# Replacements in a nanobody directed at a Bacteroidales PPM-type phosphatase domain-containing protein

The target was a PPM-type phosphatase domain-containing protein from Bacteroidales, possibly a single domain of it. The site was a helical surface near the C-terminus of the sequence shown, and the binder was a nanobody (VHH). All structures and binding outcomes were computed predictions, not measurements.

Target sequence: MRYVYNQTVKGASHADAGKECQDASLSWTDDDLAIIVVSDGHSGEKHSNSATGAALASQITQNHLREFCNDVDAKWLSHQSDDNIKRLCTSILAEWTREIDELEEGADIVSYGCTLIAFAQTKHFWFALQIGDGRCVMQNKAGEWIQPIPWDDRCILNMTTSLCDENAANEFRFAYGDVESIPKAVFLCSDGIDGTFGSGELLYGFYGNIIKSINDDGIENVVSQLPEVLSHYSRTVSKDDMSIAFVLNDT

Starting nanobody: QVQLQESGGGLVQAGGSLRLSCTTSGFTSDIQSVSWFRQAPGEEREFVGAISKRSGATDYADSVKGRFTISRDNAKNTFYLQMNSLKTEDTAVYYCAASKYSIRLPIEDYDYWGQGTQVTVSS

Here is the predicted structure of the unmutated complex.
């Protein structure tokens, strides 16, 4: 049985200030396709529209991934995957920019700045793409926890890359694989969750405990608790907006 | 508020067995899981195992897997840790802790703790 889920919770600092949540997450699934997306809108006055930027990025990405996965032959992906994914990332960025201009003519793109991380899986392949911080974590078929997307040294301290960067088209990172490497589980998170646990080992432990509890007590019981668990960690640790999305295969 | 009380600790020879009990009282309908932790002298408290109150499903640390078994008696609001094939390195104070979540969380996120019971395994 496959589960696909997303949850975004407004962070304690935004709730205390009477501000909107600036994270967005989406998930989509049918018999053949699973998609998860997380976007983290930048904080601060120069990013006053970042909640809108994140929501647009999430929706545009889901739509583009659905179209891409429906159009791509499995043989073709394995042959030219880098170029195909680069074009996909560029098309997402171009539409995000265009939709912002349609929403607000002459808009300052910086005010909509956000990160983006997404994963898609078919019966034949998977891929993930990312600009900015946040984290994609997989449990592979052997049960090992991995981070398939190459790390970006520019995401150090409080710095990150962004959809609003002038060179954003060249700042995307990605990974992909064929049917033999489709993972048992994939988790995406915004930096609020990533920062809560402080290490990969602790983050993997949290994800493993989610999987275990779903297997033991059922998906509905666990997902009903996740909003409160995330709110707890936002209030006690990160203060940040909290987003999680996952695909669980073979539970 | 939930109250937890461990019992059943004591002295046992290596290779022996011991059963600990954790009796819960108060607003026990809020409990979704019970975990056992242990702390040896000079060391940090470490996870031993957990049980879901709802399903009875269990989870164990690698160091005790196959030797320890957690069970429950919902009618008595009591949870048990059966410890078999005990080793001297199992010597510790054993604590039970309760959570309102079925998702196991880090030790610092547990609000309800017992006072602990000493287990000593002699060679």

Numbering is sequential along each chain and follows no antibody scheme. In the starting design, which was the first lead, CDR3 lay against target residues from Asn209 to Tyr233, CDR2 met the region around target Asp217, and CDR1 reached target Gln225. Every replacement was made in the nanobody, and each design was built on and compared with the current lead.

## Tyrosine 101 to asparagine and isoleucine 103 to tyrosine

This CDR3 pair was predicted to reduce binding greatly. Tyr101 had rested on target Glu228 and Val229, and Ile103 among target Asn209, Ile210, Val222 and Leu226. The variant could not be placed reliably. Tyrosine may have crowded the largely aliphatic patch around position 103, but the replacements were not separated.

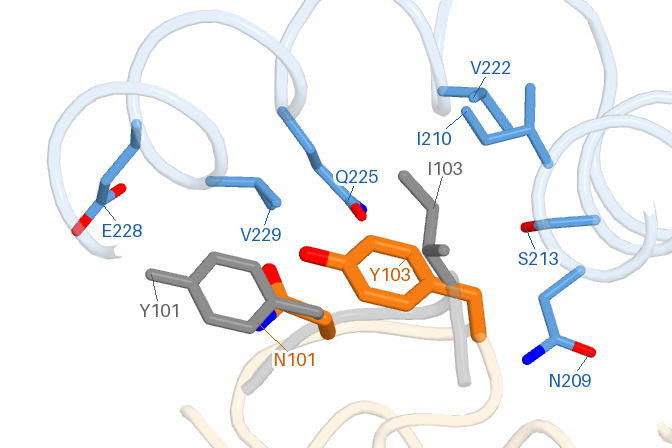
Tyrosine 101 to asparagine and isoleucine 103 to tyrosine, overlaid on the earlier pose near target Ile210, Val222 and Glu228, with old side chains gray, new ones orange and target residues blue. The close-ups each come from a single predicted structure, whose polar contacts are dashed; the text follows the consensus of the predictions, so the two can differ.

## Arginine 104 to glutamine

With glutamine in place of Arg104 in CDR3, predicted binding was essentially unaffected, and the lead stood. Side-chain packing against target Asn209 disappeared while the backbone hydrogen bond to it remained, suggesting that the packing contributed little here.

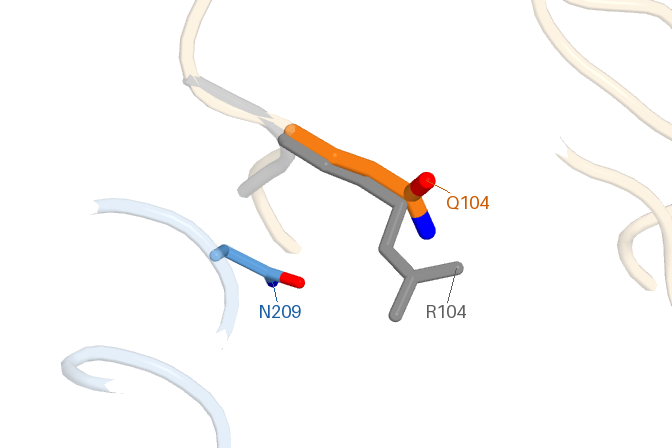
Arginine 104 to glutamine beside target Asn209.

## Serine 102 to leucine

Serine 102 to leucine was annotated as affinity-enhancing in the model and was carried forward. This CDR3 residue kept its backbone hydrogen bonds to target Ser213 and Gln225, but traded side-chain bonds to target Ser213, Asn221 and Gln225 for packing against Asp217, Asn221 and Gln225. Even polar residues offer carbon surfaces, which leucine plausibly covered.

Elsewhere, binder Lys100 gained a backbone hydrogen bond to target Gln225, and binder Leu105 reached target Phe206. Binder Gln32 and Ser55 lost bonds to target Gln225 and the Asp216 backbone, respectively.

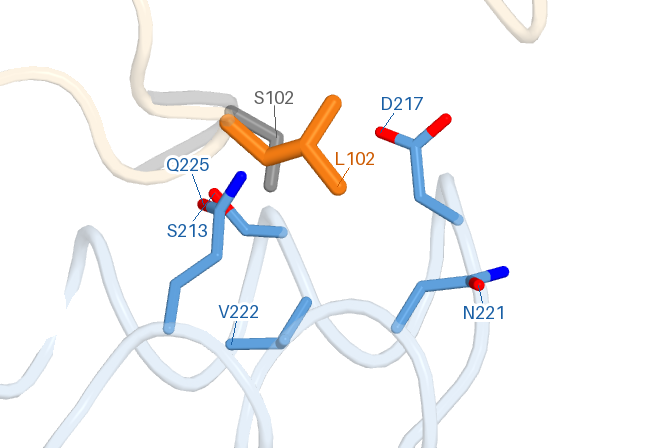
Serine 102 to leucine among target Ser213, Asp217, Asn221 and Gln225.

## Lysine 53 to arginine and tyrosine 101 to phenylalanine

The predicted call for this pair was little change in binding, and it was not adopted. Neither residue at CDR2 position 53 touched the target steadily. Phe101 lay against target Gln225, Glu228 and Val229 just as tyrosine had, so the hydroxyl appeared dispensable.

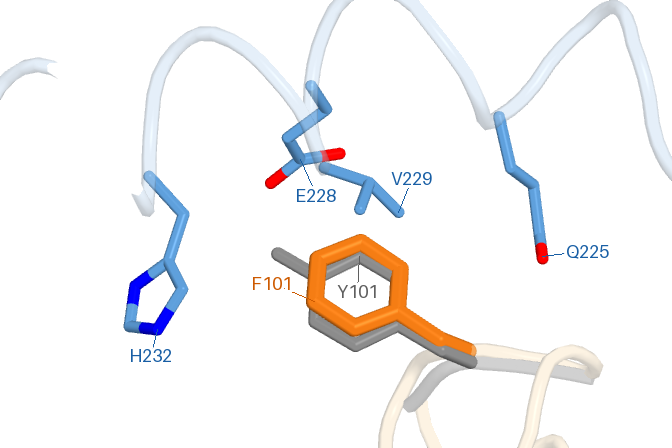
Tyrosine 101 to phenylalanine near target Gln225, Glu228 and Val229.

## Serine 52 to aspartate, aspartate 59 to threonine and tyrosine 101 to phenylalanine

Under these replacements, predicted binding suffered severely. In CDR2, Ser52 had hydrogen-bonded to target Asp217 and Asp59 had leaned on target Lys212, but no dependable pose emerged for the variant. Because Phe101 had been tolerated, the CDR2 changes were the likelier cause, perhaps through repulsion between binder Asp52 and target Asp217.

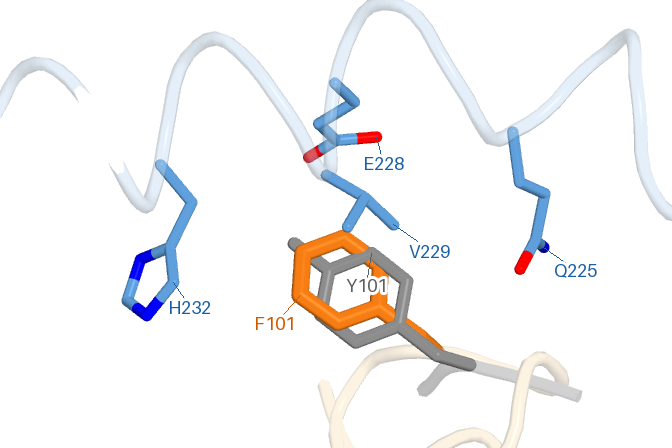
Tyrosine 101 to phenylalanine with target Gln225, Glu228, Val229 and His232.

## Leucine 102 to tyrosine and isoleucine 103 to phenylalanine

The prediction marked this pair as strongly affinity-reducing. Tyr102 retained leucine's contacts, and Phe103 added target Ser213 and Val229 to those of isoleucine. Binder Leu105 shifted from target Phe206 to Val229, and binder Pro106 met target Phe197 and Phe206. Binder Arg54 and Tyr101 lost packing against target Asn221 and Glu228, respectively. The added contacts may have reflected crowding by the larger rings.

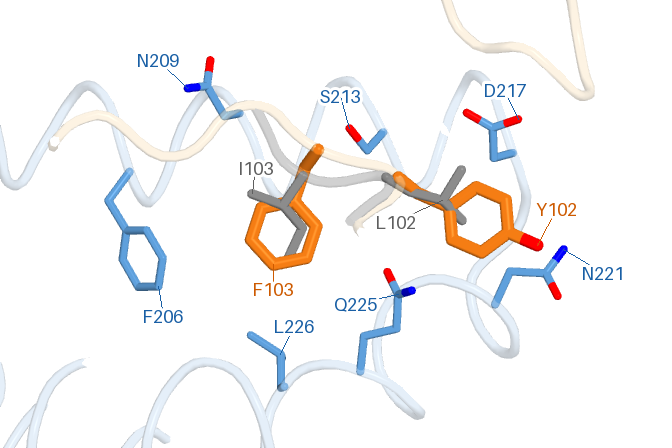
Leucine 102 to tyrosine and isoleucine 103 to phenylalanine near target Ser213, Gln225 and Leu226.

## Lysine 53 to tryptophan and leucine 102 to serine

This design was predicted to reduce binding. Position 53 still made no lasting contact. Ser102 recovered its side-chain hydrogen bonds but gave up packing against target Asp217, Asn221 and Gln225, and binder Lys100 lost its backbone bond to Gln225. Losing leucine was the probable cause.

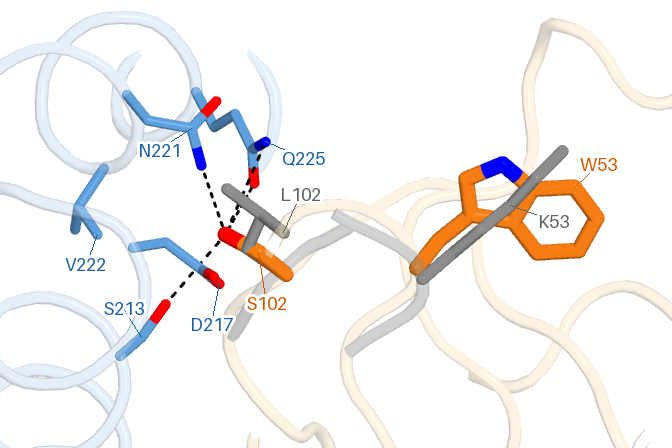
Lysine 53 to tryptophan and leucine 102 to serine, with target Asp217, Asn221 and Gln225.

## Leucine 105 to valine

In the case of leucine 105 to valine, modelled binding suffered. This CDR3 leucine had packed against target Phe206 and Tyr233, whereas valine only grazed Tyr233. The shorter, β-branched side chain apparently could not reach across the aromatic surface.

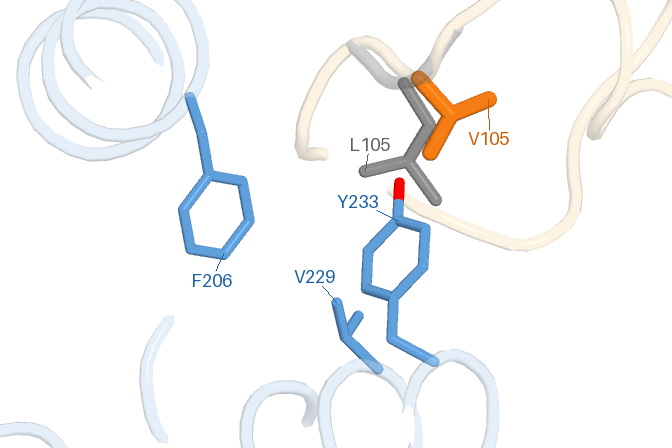
Leucine 105 to valine near target Phe206, Val229 and Tyr233.

## Serine 52 to asparagine

Serine 52 to asparagine was classed as sharply affinity-reducing in the prediction. The hydrogen bond to target Asp217 persisted, although binder Arg54 no longer rested on target Asn221. The larger amide may have disturbed CDR2, but the contacts did not explain so large a loss.

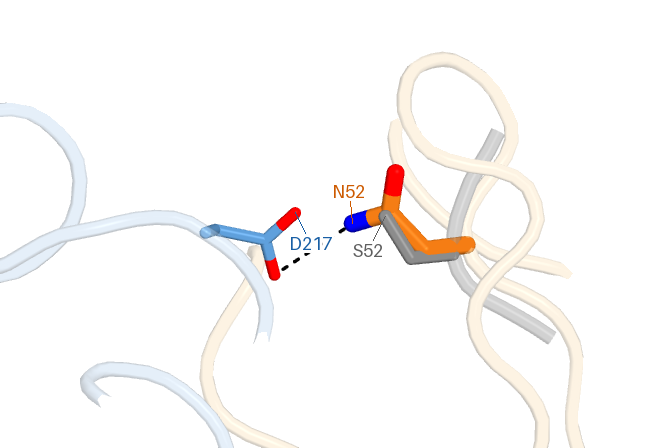
Serine 52 to asparagine beside target Asp217.

## Leucine 102 to tryptophan

For leucine 102 to tryptophan, the predicted call was a large reduction in binding. Leucine had fitted against target Asp217, Asn221 and Gln225, whereas the variant's placement was uncertain. The indole ring was probably too bulky for that space.

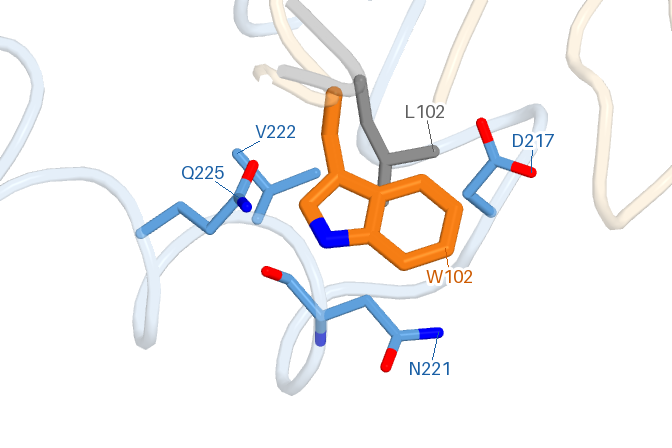
Leucine 102 to tryptophan with target Asp217, Asn221, Val222 and Gln225.

## Aspartate 59 to glutamate, isoleucine 103 to valine and leucine 105 to isoleucine

With this combination, computed binding fell steeply. Glu59 still met target Lys212, but Val103 lost target Val222 and Leu226, and Ile105 left target Phe206 and only brushed Tyr233. Binder Pro106 gained packing against Tyr233 as binder Asp109 lost it. Thinner hydrophobic contact in CDR3 was a plausible cause, though no replacement was isolated.

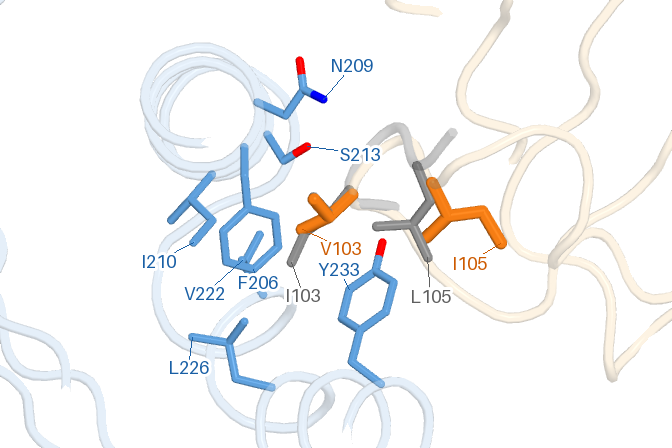
Isoleucine 103 to valine and leucine 105 to isoleucine near target Phe206, Val222, Leu226 and Tyr233.

## Aspartate 109 to arginine

The computed annotation for aspartate 109 to arginine was affinity-reducing. This CDR3 aspartate had hydrogen-bonded to target His232 and Tyr233. Arginine only packed against them, and binder Leu105 lost target Phe206. The long, positively charged side chain may have unsettled the loop.

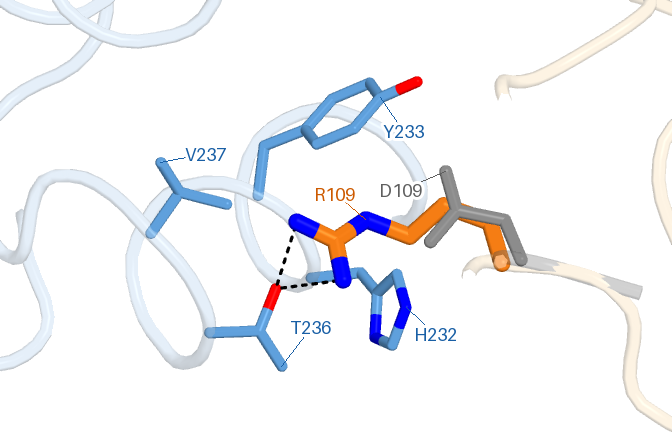
Aspartate 109 to arginine near target His232 and Tyr233.

## Glutamate 108 to aspartate and aspartate 109 to alanine

This pair was predicted to leave binding about the same and was not retained. Position 108 had no steady target contact in either form. Ala109 scarcely reached target His232 and Tyr233, while binder Leu105 gained target Val229. The aspartate's hydrogen bonds therefore seemed expendable, and their loss alone was unlikely to explain the arginine result.

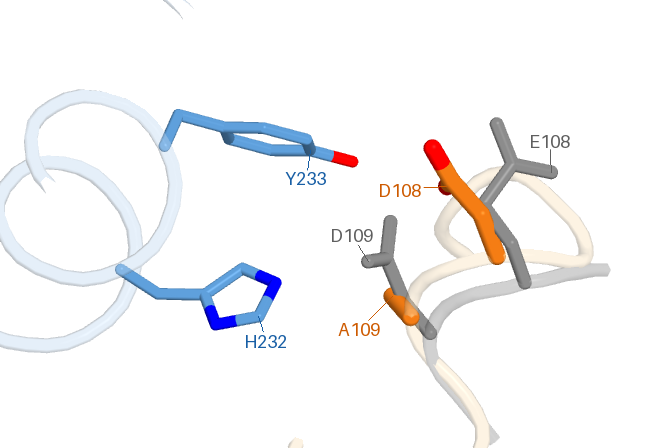
Glutamate 108 to aspartate and aspartate 109 to alanine, with target His232 and Tyr233.

## Alanine 57 to glycine and aspartate 59 to glutamate

As for this CDR2 pair, predicted binding improved, and the design became the current lead. Ala57 had packed against target Asp216, and Asp59 against target Lys212. Gly57 and Glu59 only skimmed those partners, with Glu59 also brushing target Asn209. These lighter contacts did not explain the gain, and neither replacement could be credited alone.

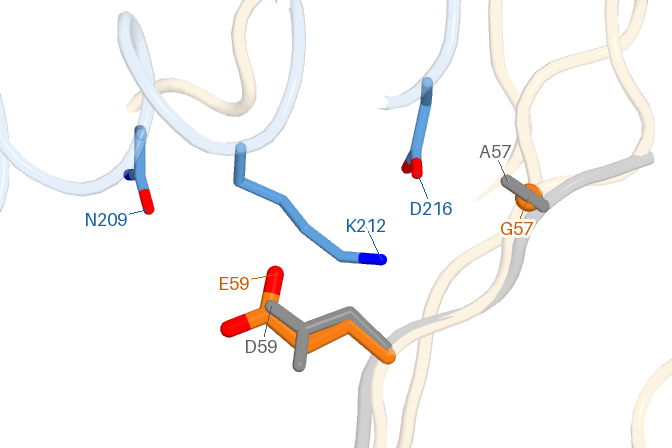
Alanine 57 to glycine and aspartate 59 to glutamate near target Asn209, Lys212 and Asp216.

## Arginine 104 to histidine

Arginine 104 to histidine was annotated as strongly affinity-reducing in the model. In the current lead, arginine packed against target Asn209 and hydrogen-bonded to it through both side chain and backbone. Histidine kept only the backbone bond. So had glutamine, without penalty, in an earlier background, which suggested that the ring's shape or the changed background mattered.

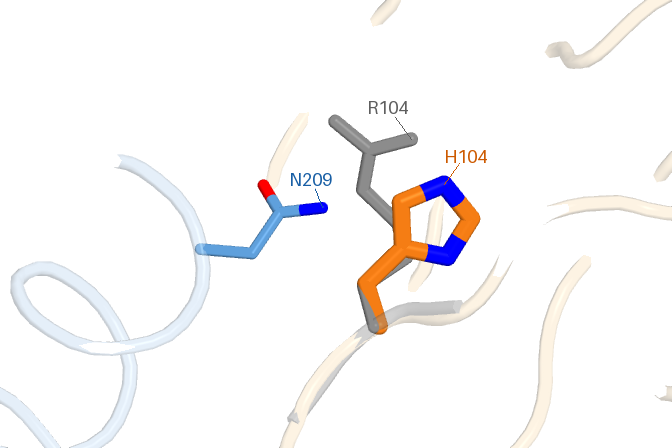
Arginine 104 to histidine beside target Asn209.

## Leucine 102 to histidine and isoleucine 103 to phenylalanine

The predicted call for these replacements was much weaker binding. Leu102 had covered target Asp217, Asn221 and Gln225, and Ile103 the patch around target Ile210 and Leu226. No trustworthy pose was obtained. Rings again seemed ill-suited to this stretch, although their separate effects were unresolved.

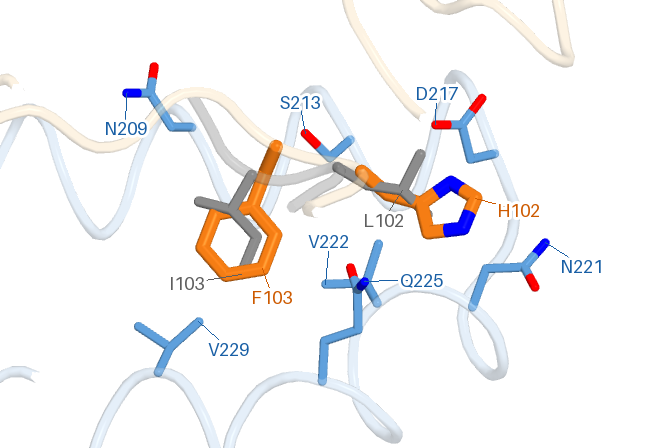
Leucine 102 to histidine and isoleucine 103 to phenylalanine, with target Ser213, Asn221, Val222 and Gln225.

## Glutamine 32 to serine, tyrosine 101 to phenylalanine and aspartate 109 to phenylalanine

With these replacements together, predicted binding improved, and all were kept. In CDR1, Ser32 hydrogen-bonded to target Gln225, which glutamine had only grazed in the current lead. Phe101 preserved tyrosine's contacts. Phe109 packed against target His232 and Tyr233 instead of hydrogen-bonding to them, plausibly a good match for their rings. Binder Leu102 and Leu105 gained target Val222 and Val229, respectively. Phe101 had earlier appeared neutral, but the gain could not be assigned to any one replacement.

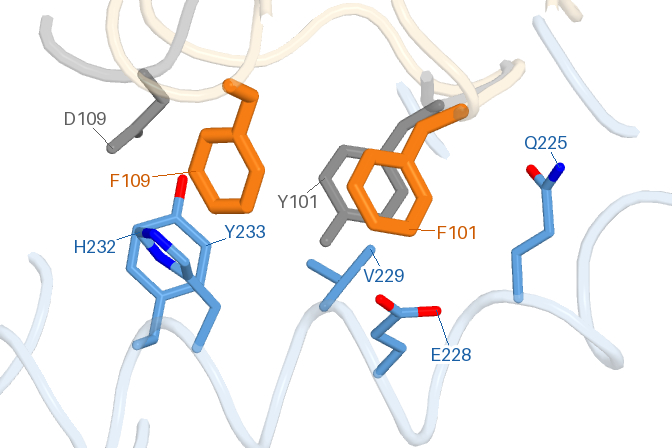
Tyrosine 101 to phenylalanine and aspartate 109 to phenylalanine near target Glu228, Val229, His232 and Tyr233.

## The final design and what the predictions favored

This last design was the best overall, with far better predicted binding than the start. It carried Ser32, Gly57, Glu59, Phe101, Leu102 and Phe109.

Final nanobody: QVQLQESGGGLVQAGGSLRLSCTTSGFTSDISSVSWFRQAPGEEREFVGAISKRSGGTEYADSVKGRFTISRDNAKNTFYLQMNSLKTEDTAVYYCAASKFLIRLPIEFYDYWGQGTQVTVSS

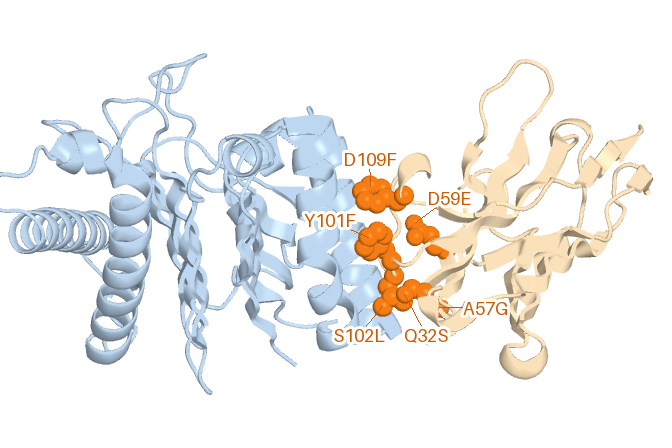
The final complex, with the target pale blue, the binder pale orange and side chains differing from the start as orange spheres.

The predictions favored a CDR3 with closely sized aliphatic side chains: Leu102 against target Asn221, Val222 and Gln225, Ile103 against target Ile210, Val222 and Leu226, and Leu105 reaching target Phe206. Backbone hydrogen bonds from binder positions 100, 102 and 104 held the loop along the site, and binder Lys100, never varied, formed a salt bridge with target Glu228. Position 101 accepted tyrosine or phenylalanine, and position 109 accepted aspartate, alanine or phenylalanine. In CDR2, the favored arrangement kept a small hydroxyl side chain at position 52, which joined binder Arg54 and Ser55 in hydrogen-bonding to target Asp217. Binder Ser32, Gly57, Glu59 and Phe109 were supported only in combinations.

The predictions argued against rings at binder positions 102 and 103, serine at 102, valine at 103 and β-branched residues at 105, although position 103 was never changed alone. They likewise disfavored asparagine and probably aspartate at 52, histidine at 104 and arginine at 109.